Interviewer: The target is a DUF6894 domain-containing protein from Methylobacterium: MPRFYFDIHDEEWNRDTTGHEFSNLDDAIAQAKRTLPAMALDHLPQNGDHHTVTVLVTDEDGRPVYTATLSFNGLLLGR

The starting binder is a nanobody, numbered sequentially: QVQLVESGGGLVQAGDSLRLACAASGITSDILYMGWFRQAPGKEREYIARIIWVVGKPYYADSVKGRYTISRDNAKNTAYLQMNSLKPEDTANYYCAAAIETSDGLRVSDYDYWGQGTQVTVSS

Here is the predicted structure of the unmutated complex.
Amino acid sequence: MPRFYFDIHDEEWNRDTTGHEFSNLDDAIAQAKRTLPAMALDHLPQNGDHHTVTVLVTDEDGRPVYTATLSFNGLLLGR
Amino acid sequence: QVQLVESGGGLVQAGDSLRLACAASGITSDILYMGWFRQAPGKEREYIARIIWVVGKPYYADSVKGRYTISRDNAKNTAYLQMNSLKPEDTANYYCAAAIETSDGLRVSDYDYWGQGTQVTVSS
Repeated sequence: MPRFYFDIHDEEWNRDTTGHEFSNLDDAIAQAKRTLPAMALDHLPQNGDHHTVTVLVTDEDGRPVYTATLSFNGLLLGR
Repeated sequence: QVQLVESGGGLVQAGDSLRLACAASGITSDILYMGWFRQAPGKEREYIARIIWVVGKPYYADSVKGRYTISRDNAKNTAYLQMNSLKPEDTANYYCAAAIETSDGLRVSDYDYWGQGTQVTVSS
């Protein structure tokens, strides 16, 4: 089964040195899409009005195969 | 499609440490969270900690912050709960759980698969 690595950027990069086996790339992408919001959930109230979280999915040959970013950009209105 | 087996519970003295393990088998690649809950006699299950499975990012309930550490070993498909500075109030049946669907992972209903529990008893 192909192995994919999930690096997360949240203020700094956190490298996945172990990886995870998936049946195919689409399954790894689905996992990245579920993981990204989970990473963001507890940070938004604490990080002020600007916060980003990025996932980078890499295959076992070291090739980047998928990336996604969640961004929060708040603005106080009426002033 | 995921089976969870807890181990490592037992009787300890106040101030002691204990390490729980939760071995996962089956289709584990879909796990979003591995979590730990506890249930004291006469109480509802209480969220303790969860870990985002693929990346190893841990989160904790305020009741255990600074005393418990959740971790995982992907090669063994195993989550761990290191419990330090144990108090009699920590006496409970401890459950491992796995969540597949997107949620905040804080409630019992967020978790799809459960272990049978392992008892931790802390005497004064």

Designer: Every structure and outcome here is predicted rather than measured.

Interviewer: True or false: leucine in place of the binder's Val54, with arginine in place of Leu106, boosts affinity.

Designer: True, predicted affinity rises, and this becomes the parent for further changes. In CDR2, Val54 lies against target His20 and Gln31; the longer leucine also reaches Phe6 and Thr35. Position 106 makes no lasting contact, so better hydrophobic filling is the likelier cause.

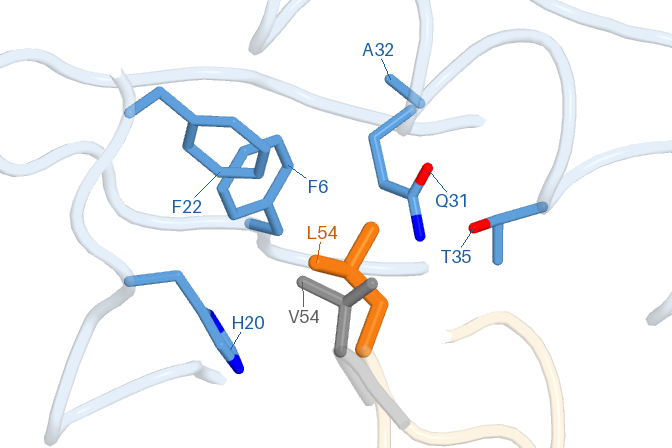
Leucine in place of Val54 near target Phe6 and Thr35, with the old side chain gray, the new orange and target residues blue. Here and below, any dashes link polar atoms that lie close in one sampled model; the description keeps to bonds found in a majority of the models.

Interviewer: How does phenylalanine in place of the binder's Val55 affect the bound state?

Designer: The modelled complex is stabilised, and we keep the change. Valine meets only target Ile8, whereas the ring adds the target's Phe6, Thr35, Leu36, Met39 and Val55, apparently filling a largely hydrophobic pocket.

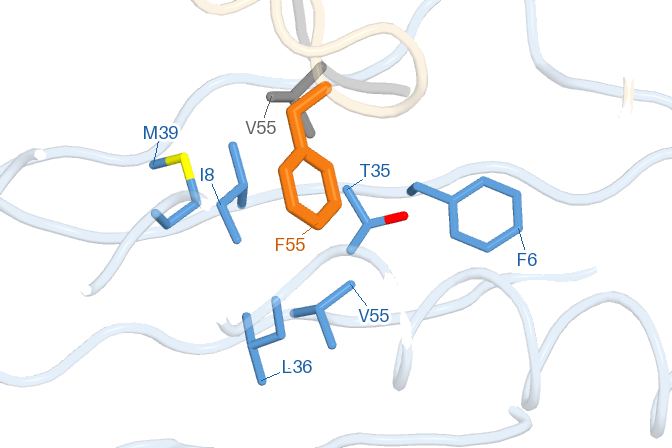
Phenylalanine in place of binder Val55, near target Phe6, Ile8 and Leu36.

Interviewer: Do arginine in place of Leu54 and tyrosine in place of Ser103 cost us anything?

Designer: Yes, much predicted binding is lost. No reliable pose emerges, though burying a charge where leucine meets target Phe6 is plausibly costly.

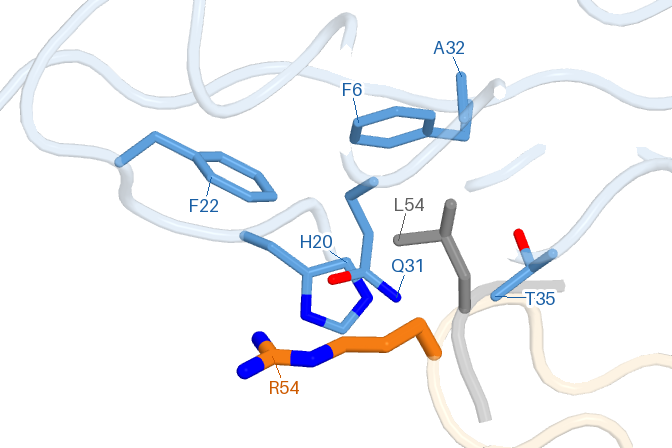
Arginine in place of Leu54, near target Phe6 and His20.

Interviewer: Can leucine in place of Ile31, threonine in place of Ile100 and valine in place of Thr102 beat the parent?

Designer: Yes, predicted binding improves, and all three stay. Leu31 gains a backbone hydrogen bond to target Gln31, Thr100 retains one to target Arg34, and Val102 trades a hydrogen bond for light contacts. No single change can take the credit.

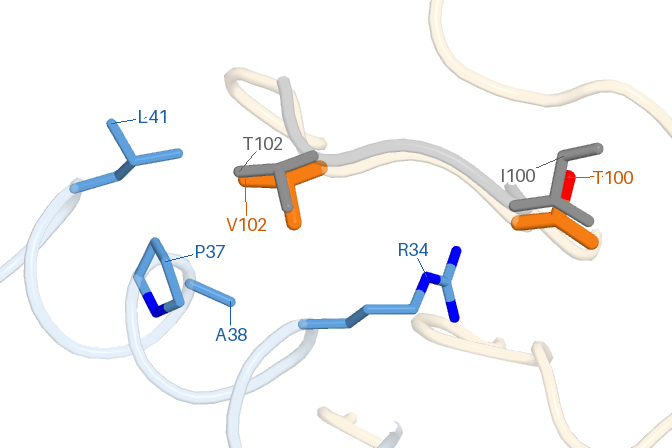
Valine in place of Thr102 and threonine in place of Ile100, near target Arg34.

Interviewer: Is binding better with proline in place of Leu31, isoleucine in place of Arg50, phenylalanine in place of Leu54 and leucine in place of Tyr59?

Designer: No, it is predicted to be far worse. Arg50's salt bridge to target Asp42 disappears, although binder Lys57 forms one. Two backbone hydrogen bonds to target Gln31 also go, perhaps because proline constrains CDR1 and lacks an amide hydrogen.

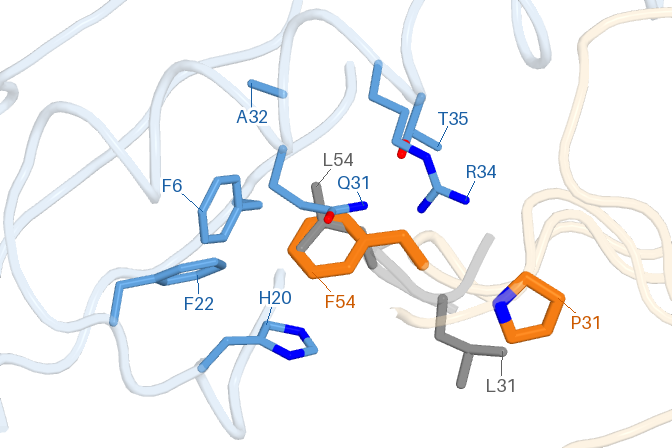
Phenylalanine in place of Leu54 and proline in place of Leu31, near target Gln31 and Arg34.

Interviewer: Is binding raised, lowered or preserved by isoleucine in place of Leu32, leucine in place of Phe55, arginine in place of Ser103 and threonine in place of Asp104?

Designer: Lowered, in the prediction. Leu55 misses target Phe6 and Leu36, and Ile32 misses target Thr35, suggesting that shape matters even among hydrophobic residues.

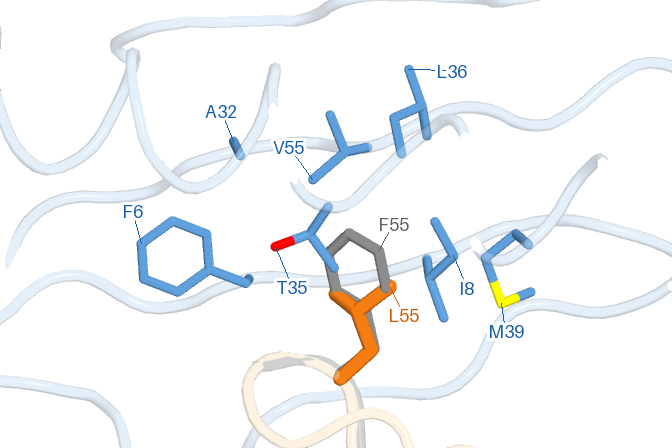
Leucine in place of Phe55, near target Phe6 and Leu36.

Interviewer: True or false: histidine in place of Tyr33, glutamine in place of Arg50 and phenylalanine in place of Arg106 boost affinity.

Designer: False; computed affinity drops. Neutral glutamine cannot keep the salt bridge to target Asp42, and histidine only grazes target Ala38, where tyrosine rests. Phe106's new contact with that aspartate apparently cannot compensate.

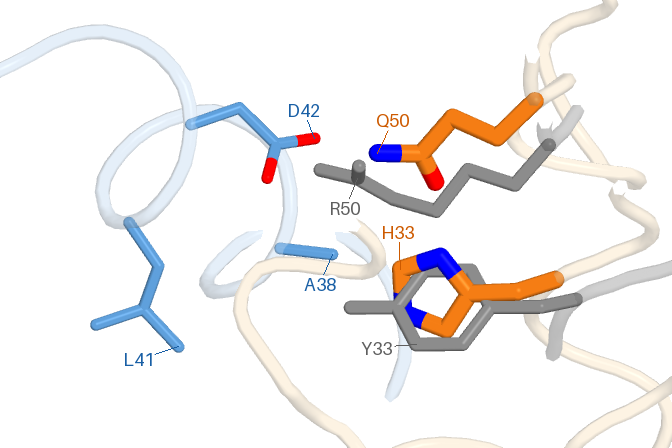
Histidine in place of Tyr33 and glutamine in place of Arg50, near target Ala38 and Asp42.

Interviewer: How do serine in place of Leu32, phenylalanine in place of Leu54 and isoleucine in place of Val102 affect the bound state?

Designer: The modelled complex is greatly destabilised. Little serine loses leucine's packing against target Arg34 and Thr35, and CDR1 sheds three backbone hydrogen bonds. That seemingly outweighs Ile102's closer fit against target Ala38 and Leu41.

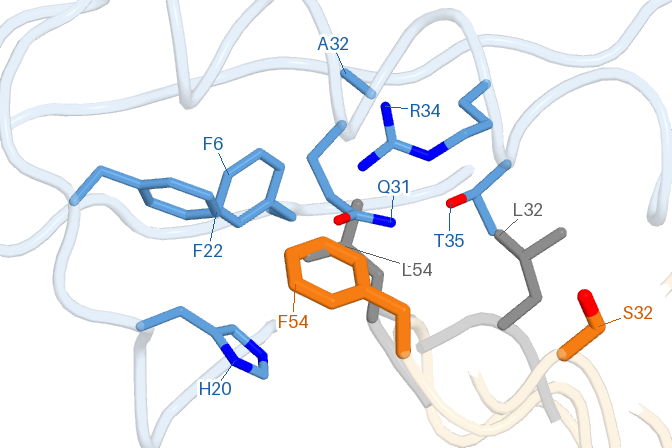
Phenylalanine in place of Leu54 and serine in place of Leu32, near target Arg34 and Thr35.

Interviewer: Do arginine in place of Lys57 and serine in place of Arg107 cost anything?

Designer: No, they gain predicted binding and join the parent. Like lysine, Arg57 pairs with target Asp10 and lies against target Met39, while position 107 stays unengaged. These contacts don't explain the gain.

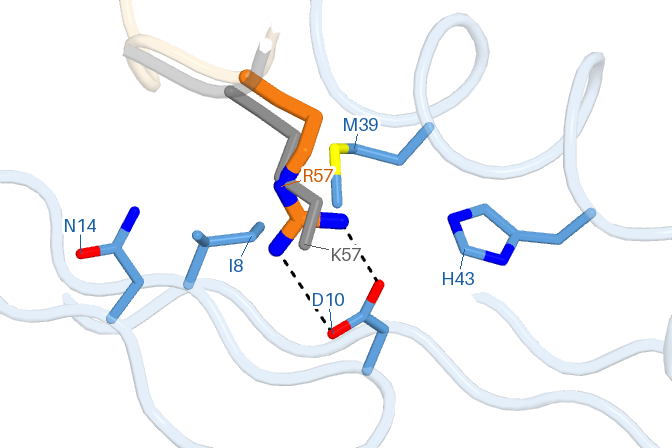
Arginine in place of Lys57, near target Asp10 and Met39.

Interviewer: Can a variant with arginine in place of Glu101 and glycine in place of Ser103 out-bind the parent?

Designer: No, it is predicted to fall short. Both original residues merely brush the target, yet packing elsewhere on target Phe22 and Ala38 diminishes, suggesting an indirect effect.

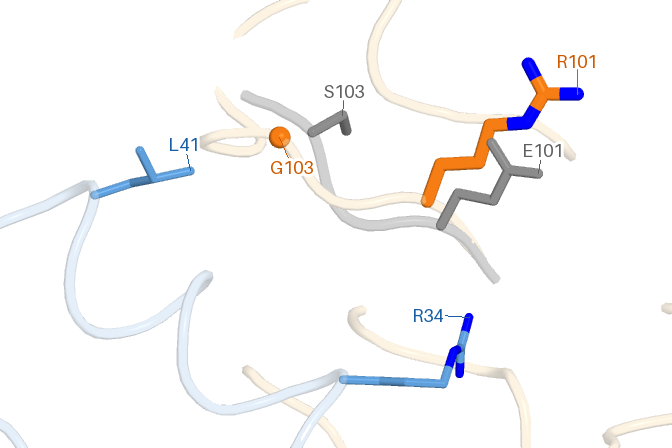
Glycine in place of Ser103 and arginine in place of Glu101, near target Arg34 and Leu41.

Interviewer: Is binding better with alanine in place of Ser29 and serine in place of Asp104?

Designer: No, predicted binding is about the same, so the parent stands. Alanine keeps the contact with target Phe22 and the backbone hydrogen bond to target Gln31. Ser104 only skims target Leu41.

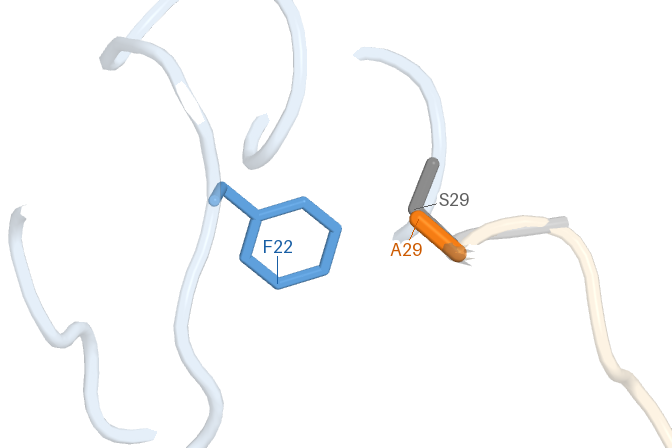
Alanine in place of Ser29, near target Phe22.

Interviewer: Does alanine in place of Ser29 alone raise, lower or preserve binding?

Designer: It preserves predicted binding and is not adopted in this trial. The same contacts persist, so serine's hydroxyl looks dispensable.

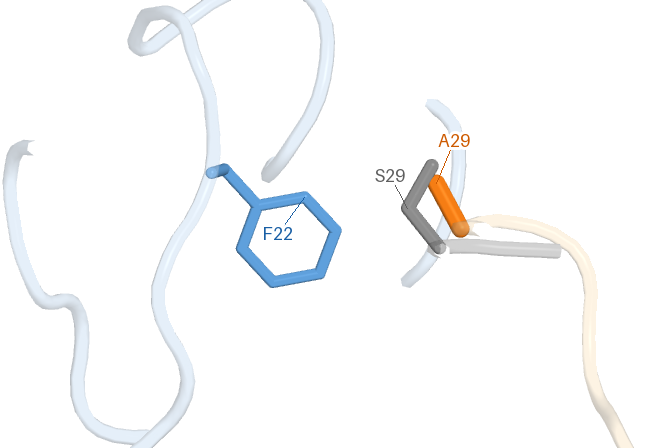
Alanine in place of Ser29, beside target Phe22.

Interviewer: True or false: lysine in place of Ile52 boosts affinity.

Designer: False; predicted affinity falls sharply. Isoleucine covers target Ala38 and Met39, a nonpolar patch probably ill suited to a charge, though lysine yields no trustworthy pose to inspect.

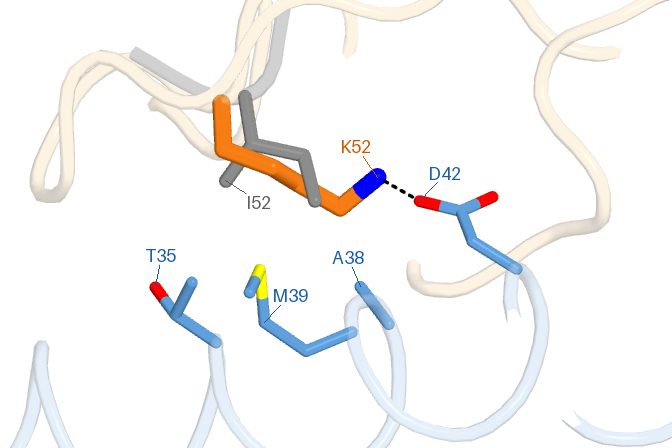
Lysine in place of Ile52, near target Ala38 and Met39.

Interviewer: What do alanine in place of Ser29 and tyrosine in place of Ile52 do to the bound state?

Designer: They strongly destabilise the modelled complex. Alanine alone is neutral, which implicates tyrosine. It adds a hydrogen bond to target Asp42, but its bulk may displace neighbours: binder Tyr33 and Tyr59 lose their packing on target Ala38 and Asp42, respectively.

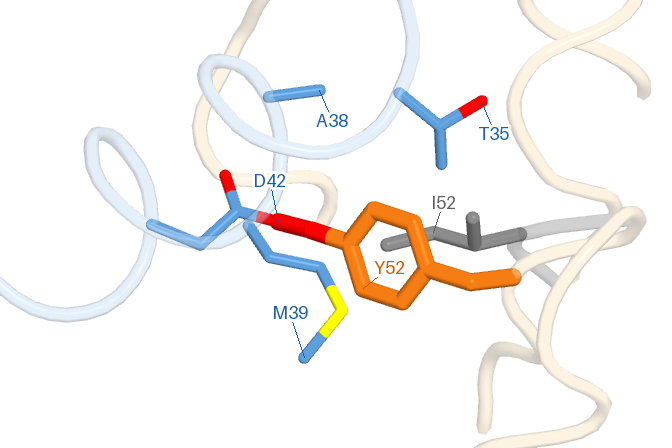
Tyrosine in place of Ile52, near target Ala38 and Asp42.

Interviewer: Is there a cost to isoleucine in place of Leu54, leucine in place of Phe55 and phenylalanine in place of Tyr59?

Designer: Yes, a large loss of predicted binding. Leu55 again misses target Phe6 and Leu36, Ile54 loses target Ala32, and Phe59 scarcely reaches target Asp42. Each may contribute.

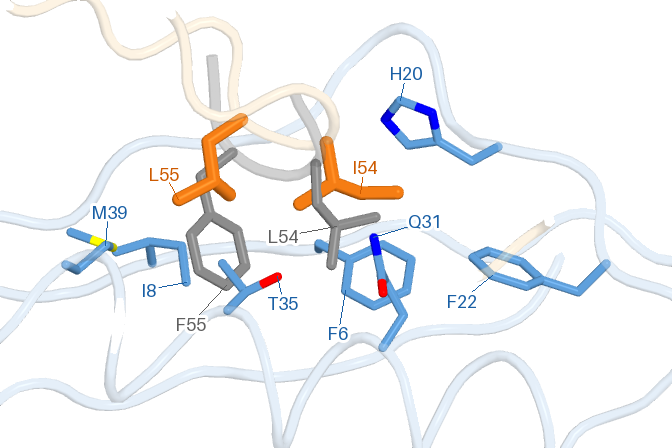
Isoleucine in place of Leu54 and leucine in place of Phe55, near target Phe6 and Thr35.

Interviewer: Can alanine in place of Ser29, aspartate in place of Gly56, arginine in place of Glu101 and glycine in place of Ser103 beat the parent?

Designer: Yes, predicted binding improves, and all four stay. Unlike glycine, Asp56 brushes target Asn14, which now hydrogen-bonds to binder Phe55's backbone, although binder Leu54 loses some contacts. The other changes are neutral or harmful in earlier trials, so aspartate probably makes the difference, at least in this combination.

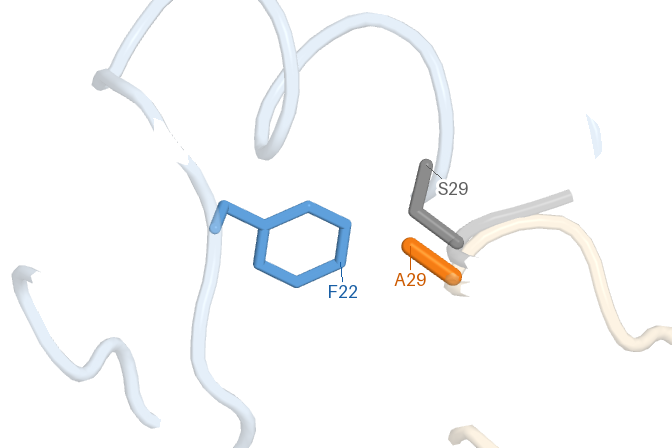
Alanine in place of Ser29, next to target Phe22.

Interviewer: Is binding better with threonine in place of Leu31, isoleucine in place of Phe55 and leucine in place of Arg57?

Designer: No, far worse by prediction. Thr31 keeps its backbone bond, but Ile55 reaches only part of the pocket and Leu57 forfeits the salt bridge to target Asp10, making those two the likelier causes.

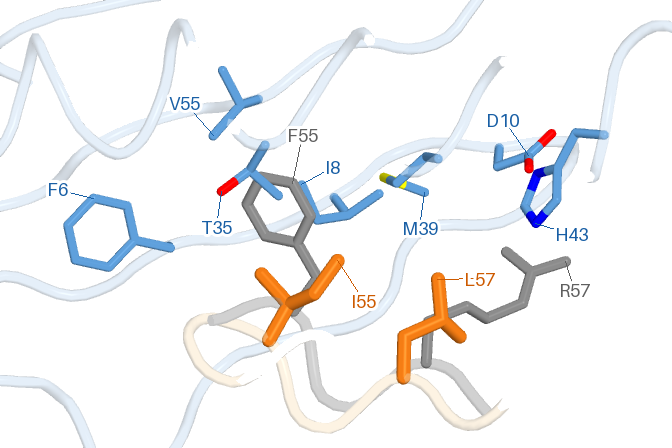
Isoleucine in place of Phe55 and leucine in place of Arg57, near target Phe6, Asp10 and Met39.

Interviewer: Do arginine in place of Tyr33, methionine in place of Phe55 and alanine in place of Asp104 raise, lower or preserve binding?

Designer: They lower predicted binding steeply. Arg33 gains a salt bridge to target Asp42, but Met55 loses the target's Phe6, Thr35, Leu36 and Val55. A flexible chain seems a poor substitute for the ring.

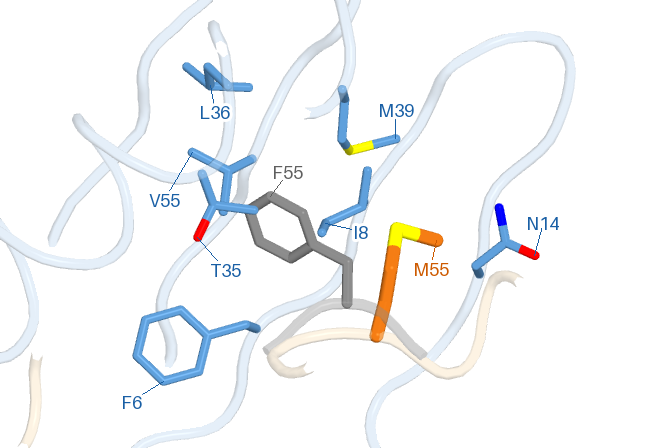
Methionine in place of Phe55, near target Ile8, Asn14 and Met39.

Interviewer: Which design is best overall?

Designer: The parent from the trial that introduces Asp56, predicted to bind far better than the starting nanobody: QVQLVESGGGLVQAGDSLRLACAASGITADLLYMGWFRQAPGKEREYIARIIWLFDRPYYADSVKGRYTISRDNAKNTAYLQMNSLKPEDTANYYCAAATRVGDGRSVSDYDYWGQGTQVTVSS

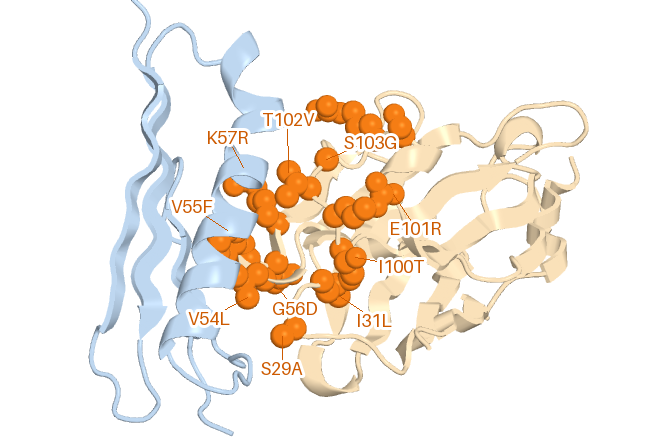
The whole final complex, with the target pale blue, the binder pale orange and side chains that differ from the start as orange spheres.

Interviewer: What does this target want from a binder?

Designer: The predictions favor a closely fitted hydrophobic CDR2: Ile52 over target Ala38 and Met39, Leu54 against target Phe6 and His20, and, most clearly, aromatic Phe55 in the pocket beside target Ile8 and Leu36. Around it, they favor positive Arg50 and Arg57 opposite target Asp42 and Asp10, packing from binder Leu32, Tyr33 and Tyr59, and probably aspartate at binder position 56. CDR1's backbone bonds to target Gln31 and Arg34 appear worth protecting.

They disfavor lysine or tyrosine at binder position 52. Designs replacing Leu54, Phe55 or Arg50 also fare worse, though always with other changes alongside.